Designing a nanobody against a bacterial glyoxalase/bleomycin resistance protein/dioxygenase

The target is a bacterial glyoxalase/bleomycin resistance protein/dioxygenase, or possibly one domain of it: MIDHVSIKVKDVEQAKAFYEAALAPLGYVKGIEYPGGMQLLVEGEPGDVWVAPLPEGAEAVPTHLALRAADAAAVAAFYEAALAAGGTDNGAPGPRDYHPGYYAAFVYDPEGNNIEAVIHDWSE

Starting nanobody, numbered sequentially rather than by an antibody scheme: EVQLVESGGGLVQPGRSLTLSCAASGFTVSTYATGWYRQAPGKQRELVAAIRGRRTYYADSVKGRFTISRDNAKNSIYLQMNSLRPEDTALYYCAALNVDIFRVYWGQGTQVTVSS

In silico complex, binder last:
């Protein structure tokens, strides 16, 4: 079980705005906020997400993070919210051939991290 | 053992001032991101003010009225609350964040009630 994850970014204020908006349809709310960072969490659930600064001079390798959604409507809402918040399309909401029931959407954050919302029990 | 102990809460009339104190032990406050949060009945806990190094951050609702400060010699942080309003009524918490491991420590809270 993931306890928490930090997403290291060059532009913290841009990323805070993106993730707060994009993850809201997945049930995330803002928790701790401080100069240089922010926590996003689902109340009563583990696996909170932190936005934090990439150390000066460091290079980041673009990362893939997939987050569970409650249903297909939440996957679609994530996609629309992430695009509206400045993300770049990387896969519209829809089924995928990975296995039966896989339904997902993908958006790049402003720094190229591939963010996915997914469910595994989708049926036509 | 990391501990944060708030004090200074109470009942005050609108327009008056209070100073909240938070004494820390088990860590050095200057190396953490620290701040004040509040929770009113039926509402979610919200940021009031935070300090990290020389940078400060304030919620819009308190900007210009509240001031956060840190006293490294006393290992403490403070919240000066001026021009208090009934909507400032809440349980106020001190929090400290270890930004290297994203571990948050909370105090027990001190009640502030603003009412005539």
């Amino acid at each position: 079980m993931i306890d928490h994850v930090s997403i290291k970014v060059k532009d913290v204020e841009q990323a805070k705005a993106f993730y707060e908006a994009a993850l809201a349809p997945l049930g995330y709310v803002k928790g701790i906020e401080y100069p240089g960072g922010m926590q996003l969490l689902v109340e009563g659930e583990p696996g909170d997400v932190w936005v934090a600064p990439l150390p000066e001079g460091a290079e980041a390798v673009p990362t893939h993070l997939a987050l569970r959604a409650a249903d297909a409507a939440a996957v679609a809402a994530f996609y629309e919210a992430a695009l509206a918040a400045g993300g770049t399309d990387n896969g519209a909401p829809g089924p995928r051939d990975y296995h039966p029931g896989y339904y997902a959407a993908f958006v790049y954050d402003p720094e190229g991290n591939n963010i996915e919302a997914v469910i595994h029990d989708w049926s036509e | 053992e990391v501990q944060l102990v708030e004090s200074g809460g109470g009942l005050v009339q609108p327009g008056r001032s209070l100073t909240l104190s938070c004494a820390a032990s088990g860590f050095t406050v200057s190396t953490y991101a620290t701040g004040w949060y509040r929770q009113a009945p039926g509402k979610q806990r919200e940021l009031v003010a935070a300090i990290r190094g020389r940078r400060t951050y304030y919620a819009d609702s308190v900007k210009g009225r509240f001031t956060i400060s840190r006293d490294n010699a006393k290992n403490s942080i403070y919240l000066q609350m001026n021009s208090l309003r009934p909507e400032d009524t809440a349980l106020y918490y001190c929090a400290a964040l270890n930004v290297d491991i994203f571990r948050v420590y909370w105090g027990q809270g001190t009640q502030v009630t603003v009412s005539s």

Every structure and binding outcome here is a computed prediction, not a measurement.

1. The first mutant is Phe102Arg, in CDR3 of the starting design, which is the current lead. Phe102 rests against target His4, Ser6, Trp50 and Ala52, all on strands. With Phe102Arg, predicted binding comes out weaker than for the current lead. No reliable pose emerges, so the arginine's contacts are unknown. A flexible, charged chain is probably a poor substitute for a flat ring on this partly aromatic patch.

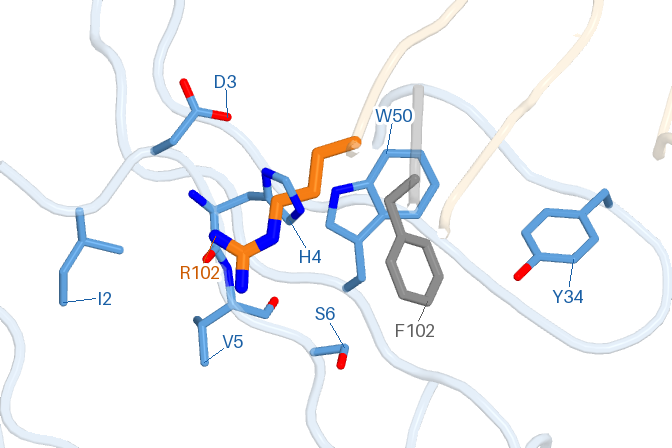
Phe102Arg overlaid on the lead's pose, with the old side chain gray, the new one orange, and target residues including His4, Ser6 and Trp50 blue. Here and below, any dashes link polar atoms that lie close in one sampled model; the text counts only contacts that most of the models share.

2. Phe102Lys puts lysine in place of the same ring, again facing target His4, Ser6, Trp50 and Ala52. In this variant, the modelled bond with the target is weaker than in the current lead. The binder cannot be placed with confidence. Lysine gives up the aromatic surface, and burying its charge would likely be costly.

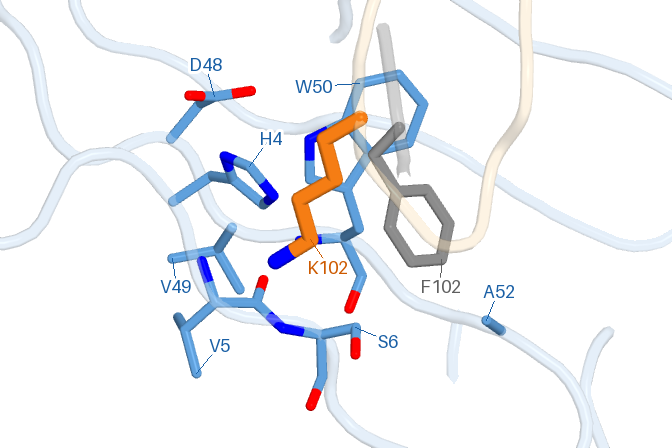
Phe102Lys overlaid on the lead's pose, near target His4, Ser6, Trp50 and Ala52.

3. Phe102Met offers the patch around target His4 and Trp50 an uncharged, hydrophobic side chain. This mutant is predicted to associate less readily than the current lead, and its position on the target is uncertain. Charge alone therefore seems not to explain the earlier results, and the ring's shape or rigidity may matter too.

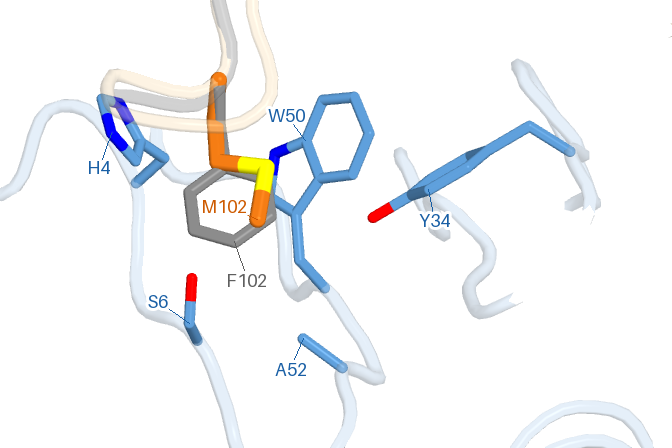
Phe102Met with target His4, Ser6, Tyr34, Trp50 and Ala52.

4. Leu97Phe enlarges a CDR3 residue that touches target Tyr34 and Trp50. The binder with Leu97Phe is a weaker predicted hit than the current lead. There is no dependable structure to inspect. Aromatic neighbours can favor another ring, but only given room, and this spot may be too tight.

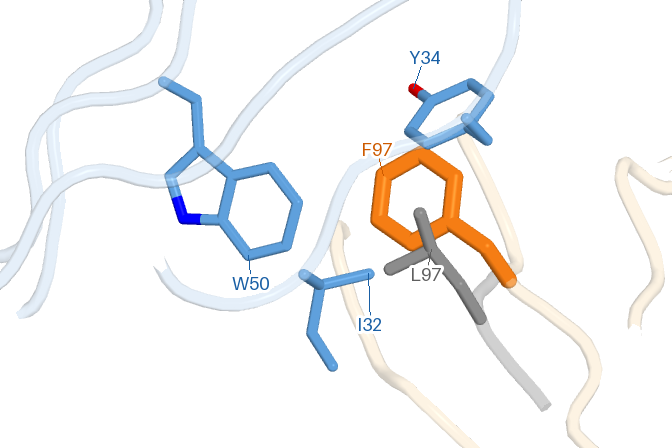
Leu97Phe with target Ile32, Tyr34 and Trp50.

5. Ala33Val in CDR1 comes together with Val99Leu and Ile101Met in CDR3. Binder Ala33 and Val99 both touch target Tyr34, while Ile101 hydrogen-bonds through its backbone to target His4. With these replacements, computed binding comes out weaker than for the current lead. The binding mode is unresolved. Extra bulk around target Tyr34 is a plausible cause, but no one replacement can be blamed.

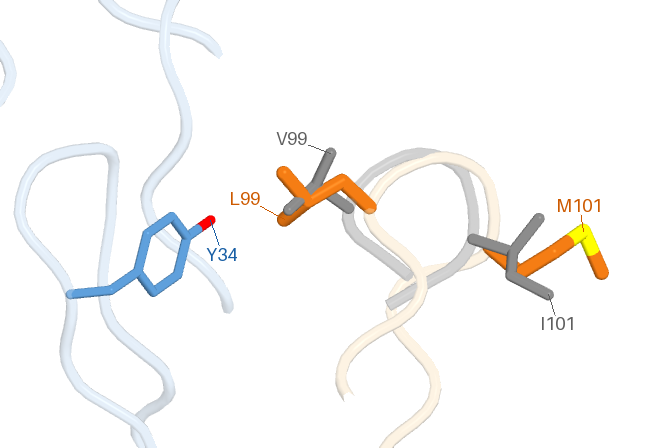
Val99Leu and Ile101Met with target Tyr34.

6. Ala33Met, Arg52Asn and Phe102Ile alter all three CDRs. In the lead, Ala33 meets target Tyr34, Arg52 lies against target Tyr34 and Pro35, and Phe102 covers the patch around target His4 and Trp50. In this variant, the bond with the target is predicted to be weaker than in the current lead. No convincing complex results, and with several parts of the interface changed at once, the cause stays open.

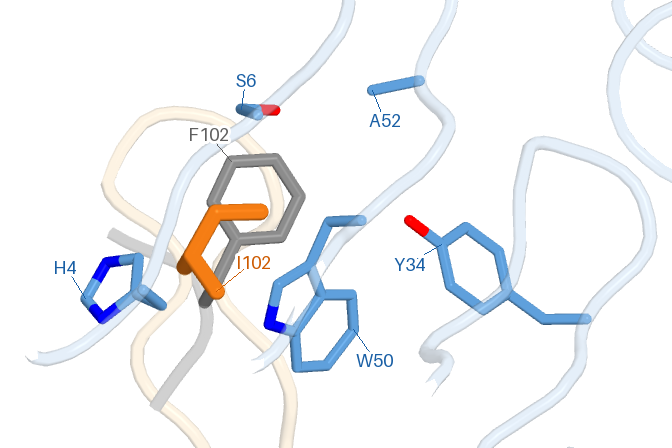
Phe102Ile with target His4, Ser6, Tyr34, Trp50 and Ala52.

7. Arg52Asn, Thr56Pro and Tyr57Trp all fall in CDR2. Arg52 contacts target Tyr34 and Pro35, Thr56 only grazes that proline, and Tyr57 leans on target Glu33 and Pro35. The mutant is expected to associate less readily than the current lead, and its new contacts cannot be read reliably. The shorter asparagine, the backbone restriction of proline or the bulk of tryptophan could each contribute.

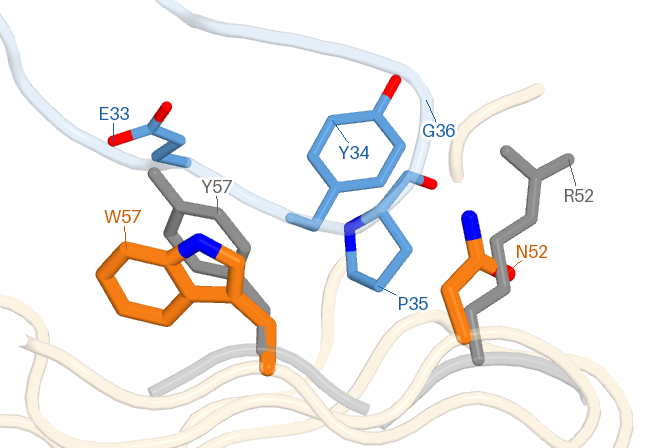
Tyr57Trp and Arg52Asn overlaid on the lead's pose, near target Glu33, Tyr34, Pro35 and Gly36.

8. Phe102Leu swaps the ring on target His4, Ser6, Trp50 and Ala52 for a branched aliphatic chain. This binder is modelled as a weaker hit than the current lead, with no well-defined placement. As with methionine, hydrophobicity seems insufficient, perhaps because leucine cannot span the same surface.

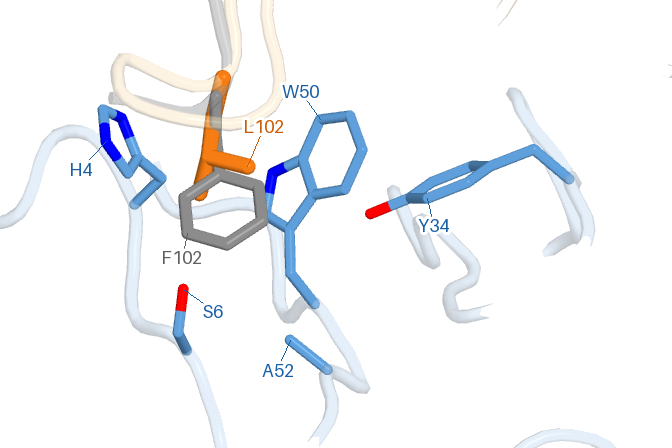
Phe102Leu with target His4, Ser6, Tyr34, Trp50 and Ala52.

9. Val104Leu lengthens a CDR3 side chain that sits against target Ile32 and Trp50. With Val104Leu, modelled binding comes out weaker than for the current lead. The pose is too uncertain to assign contacts. Both residues are hydrophobic, so the likely issue is shape, with compact, beta-branched valine better suited to the space or the local backbone.

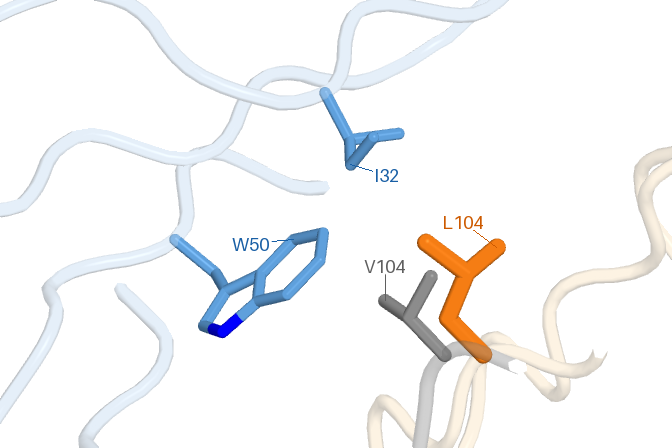
Val104Leu with target Ile32 and Trp50.

10. This mutant combines Ala33Tyr, Tyr57Phe and Val104Met. The original residues touch, respectively, target Tyr34, target Glu33 and Pro35, and target Ile32 and Trp50. In this variant, the computed bond with the target is weaker than in the current lead. No trustworthy arrangement is found. Crowding at binder position 33 or 104 is possible, though it cannot be separated from losing the hydroxyl at 57.

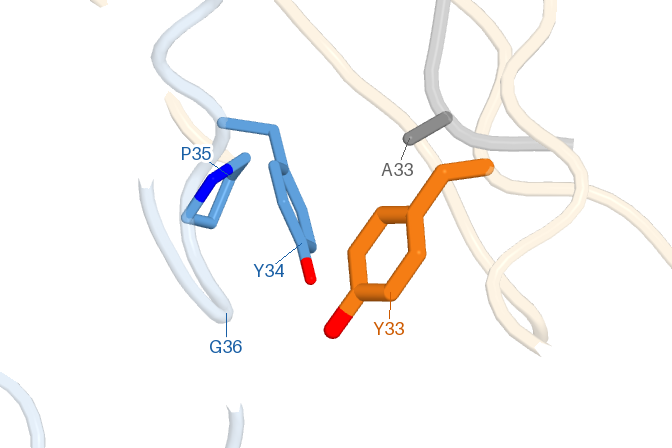
Ala33Tyr with target Tyr34, Pro35 and Gly36.

11. Ala33Val now appears alone, adding two methyl groups to the small side chain against target Tyr34. The mutant is predicted to associate less readily than the current lead. Its docking is uncertain, but this time the loss belongs to a single replacement. That suggests little spare room at binder position 33, consistent with the combinations that enlarge it.

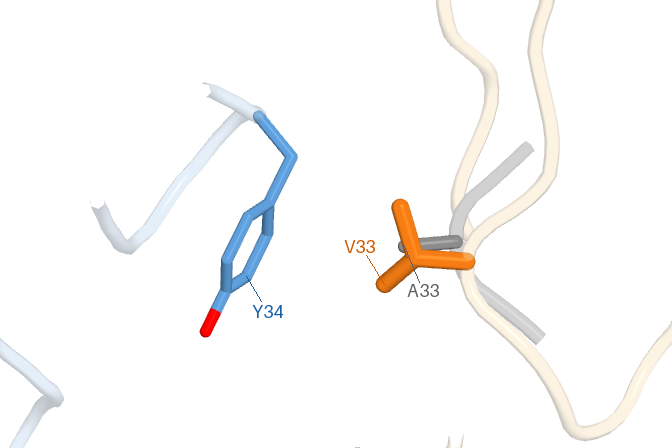
Ala33Val with target Tyr34.

12. Arg55Trp, Val99Tyr and Phe102Tyr are made together. Arg55 in CDR2 touches target Pro35, Val99 touches target Tyr34, and Phe102 lies over target His4, Ser6, Trp50 and Ala52. The resulting binder is a weaker predicted hit than the current lead and has no clear pose. The larger aromatic groups may not fit, but their individual effects are unknown.

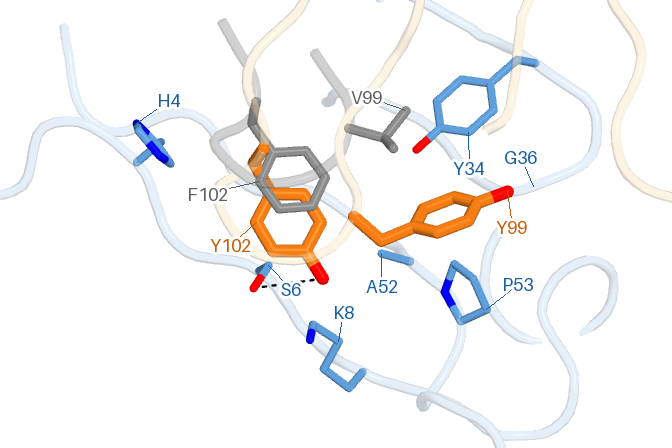
Phe102Tyr and Val99Tyr with target residues including His4, Ser6, Tyr34 and Ala52.

13. Phe102Trp keeps an aromatic residue facing target His4, Ser6, Trp50 and Ala52, but enlarges it. With Phe102Trp, predicted binding comes out weaker than for the current lead. The indole's contacts remain uncertain. Since charged, aliphatic and larger aromatic replacements all lose ground, this patch appears to suit both the size and the flatness of phenylalanine.

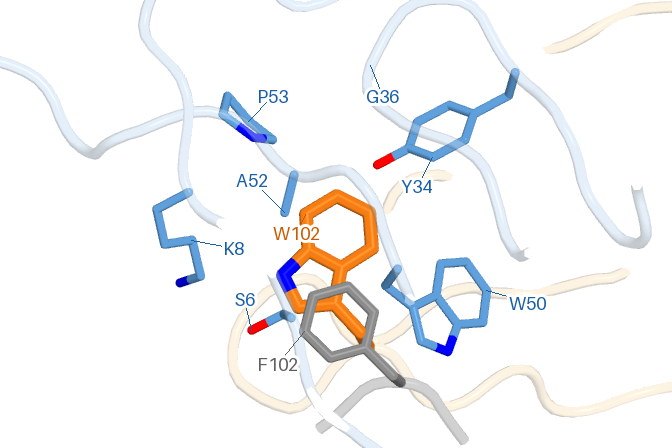
Phe102Trp with target residues including Ser6, Tyr34, Trp50 and Ala52.

14. Tyr57Met replaces the CDR2 ring resting on target Glu33 and Pro35 with a slimmer, flexible chain. In this variant, the predicted bond with the target is stronger than in the current lead, so it becomes the new lead. Met57 keeps both contacts and also reaches target Tyr34. Methionine probably follows the surface more closely than a rigid ring where the target's strand turns into a loop.

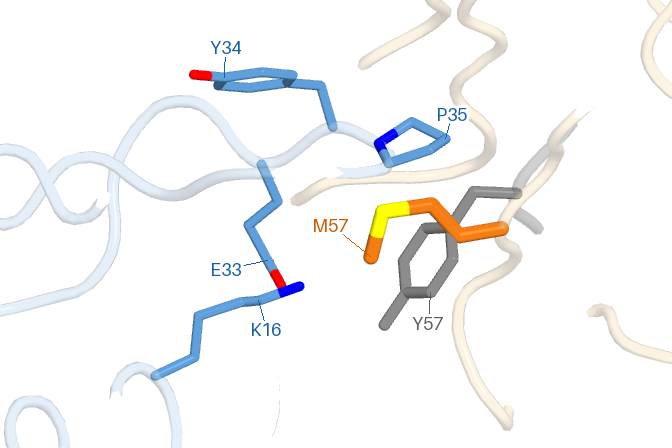
Tyr57Met with target Lys16, Glu33, Tyr34 and Pro35.

15. Ala33Tyr, Ala50Phe and Leu97Phe are added to the Met57 lead. All three original residues, including Ala50 in CDR2, touch target Tyr34, and Leu97 also meets target Trp50. This mutant is expected to associate far less readily than the current lead. It yields no credible pose. Three new rings around one target tyrosine probably overfill the space, although the loss cannot be divided among them.

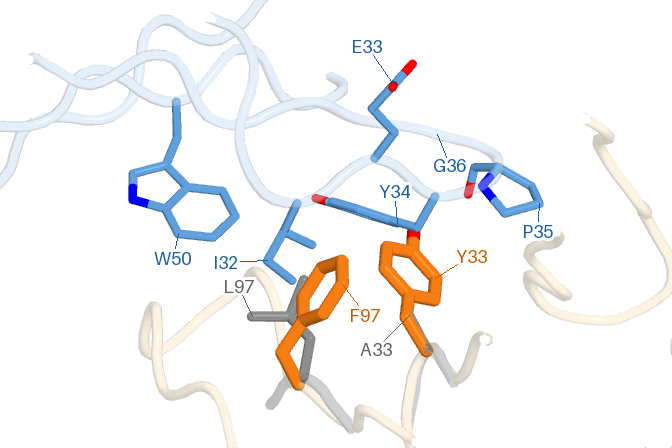
Leu97Phe and Ala33Tyr overlaid on the lead's pose, near target Ile32, Tyr34, Pro35 and Trp50.

16. Arg52Trp exchanges the long, charged CDR2 side chain on target Tyr34 and Pro35 for an indole. The binder with Arg52Trp is computed to be a far weaker hit than the current lead. Without a secure placement, contacts cannot explain the drop. The indole may be hard to accommodate among this lead's other side chains, including Met57, which touches the same target residues.

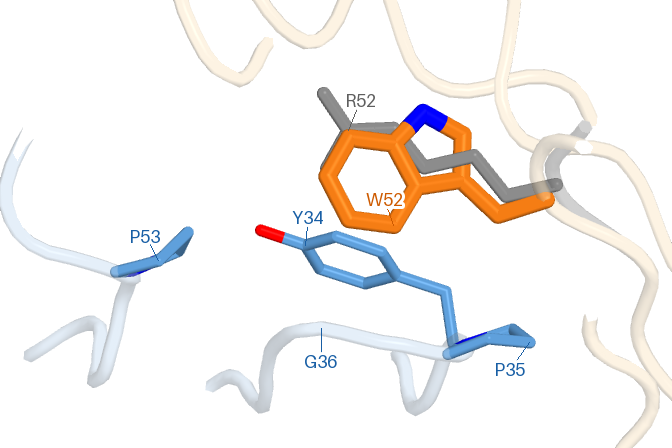
Arg52Trp overlaid on the lead's pose, near target Tyr34, Pro35, Gly36 and Pro53.

17. Arg52Tyr puts a smaller aromatic group where arginine meets target Tyr34 and Pro35. With Arg52Tyr, predicted binding comes out about equal to the current lead, and the replacement is not kept. Tyr52 touches the same residues, while binder Arg55 gains a hydrogen bond to the backbone of target Pro35, with no clear net benefit. A positive charge at binder position 52 seems dispensable.

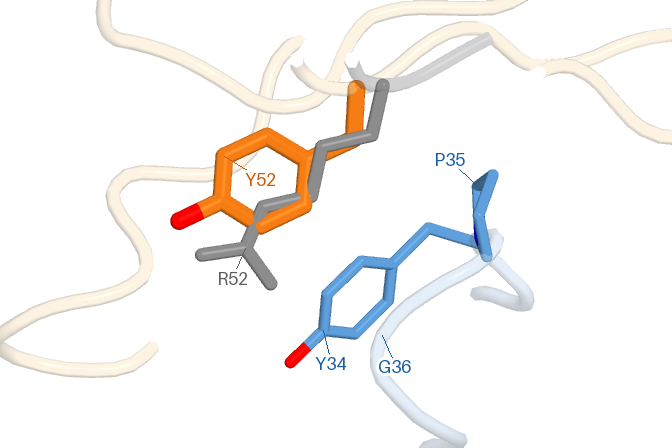
Arg52Tyr with target Tyr34, Pro35 and Gly36.

18. Thr34Met, Arg52Trp and Met57Asp come together. Binder Thr34 in CDR1 has no persistent contact with the target, Arg52 touches target Tyr34 and Pro35, and Met57 lies along target Glu33, Tyr34 and Pro35. In this variant, the modelled bond with the target is stronger than in the current lead, and all three replacements carry forward. Trp52 covers target Tyr34 and Pro35 and extends to Gly36. Asp57 touches only target Pro35, Met34 makes no lasting target contact, and binder Ala50 loses touch with target Tyr34. Because Arg52Trp alone fares so poorly, its effect evidently depends on one or both companions. A shorter residue at 57 may make room for the indole, or Met34 may adjust the binder's internal packing.

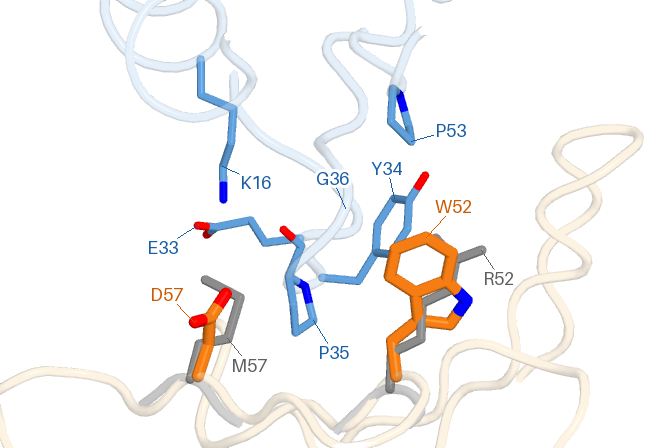
Arg52Trp and Met57Asp with target residues including Glu33, Tyr34, Pro35 and Gly36.

19. Leu97Val shortens the CDR3 side chain that contacts target Tyr34 and Trp50. The mutant is predicted to associate more readily than the current lead and takes its place. Val97 keeps target Trp50 and trades target Tyr34 for Ile32, while binder Ala50 regains its contact with that tyrosine. The smaller residue may let the surfaces settle together, which would also fit the weaker prediction for Leu97Phe.

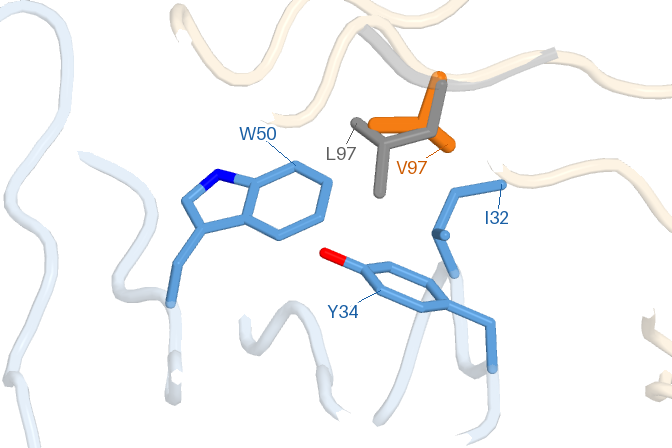
Leu97Val with target Ile32, Tyr34 and Trp50.

The best design overall carries Thr34Met, Arg52Trp, Tyr57Asp and Leu97Val relative to the start: EVQLVESGGGLVQPGRSLTLSCAASGFTVSTYAMGWYRQAPGKQRELVAAIWGRRTDYADSVKGRFTISRDNAKNSIYLQMNSLRPEDTALYYCAAVNVDIFRVYWGQGTQVTVSS

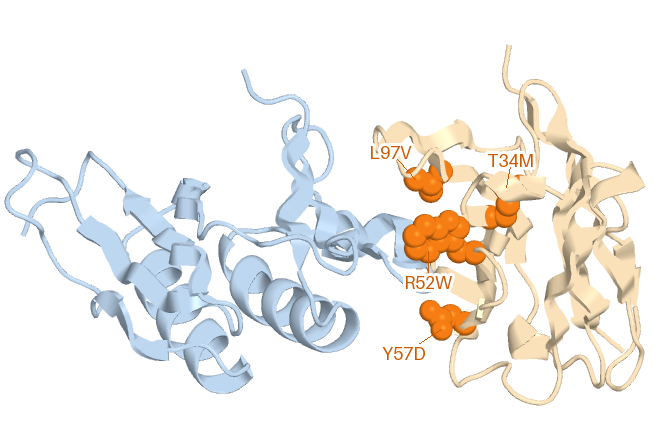
The whole final complex, with the target pale blue, the binder pale orange, and side chains that differ from the start as orange spheres.

This design is predicted to bind far better than the starting nanobody, though confidence in its interface is only moderate. The predictions favor a closely fitted, mostly hydrophobic surface over target Ile32 through Gly36 and the strand patch around target His4 and Trp50.

In CDR3, they favor phenylalanine at 102 and compact valines at 97 and 104, both against target Ile32 and Trp50. Small binder residues Ala33, Ala50 and Val99 flank target Tyr34. The framework contributes too, with Tyr37 and Trp106 on target Ile32 and Leu47 on target Glu33, although none of these is varied. Hydrogen bonds join binder Tyr37 to the backbone of target Glu33, binder Arg55 to the backbone of target Pro35, and the backbone of binder Ile101 to target His4.

In CDR2, Trp52 spreads over target Tyr34, Pro35, Gly36 and Pro53 in the final model, but it is favored only in the company of binder Met34 and Asp57. That aspartate sits near the like-charged target Glu13, so its presence is no evidence that the site prefers an acid.

The predictions argue against replacing Phe102, enlarging binder positions 33, 97 or 104, and introducing Trp52 alone. They favor small hydrophobic side chains in the middle of the interface, with a phenyl ring on the target's His4 patch and a suitably accommodated aromatic residue on its Pro35 loop.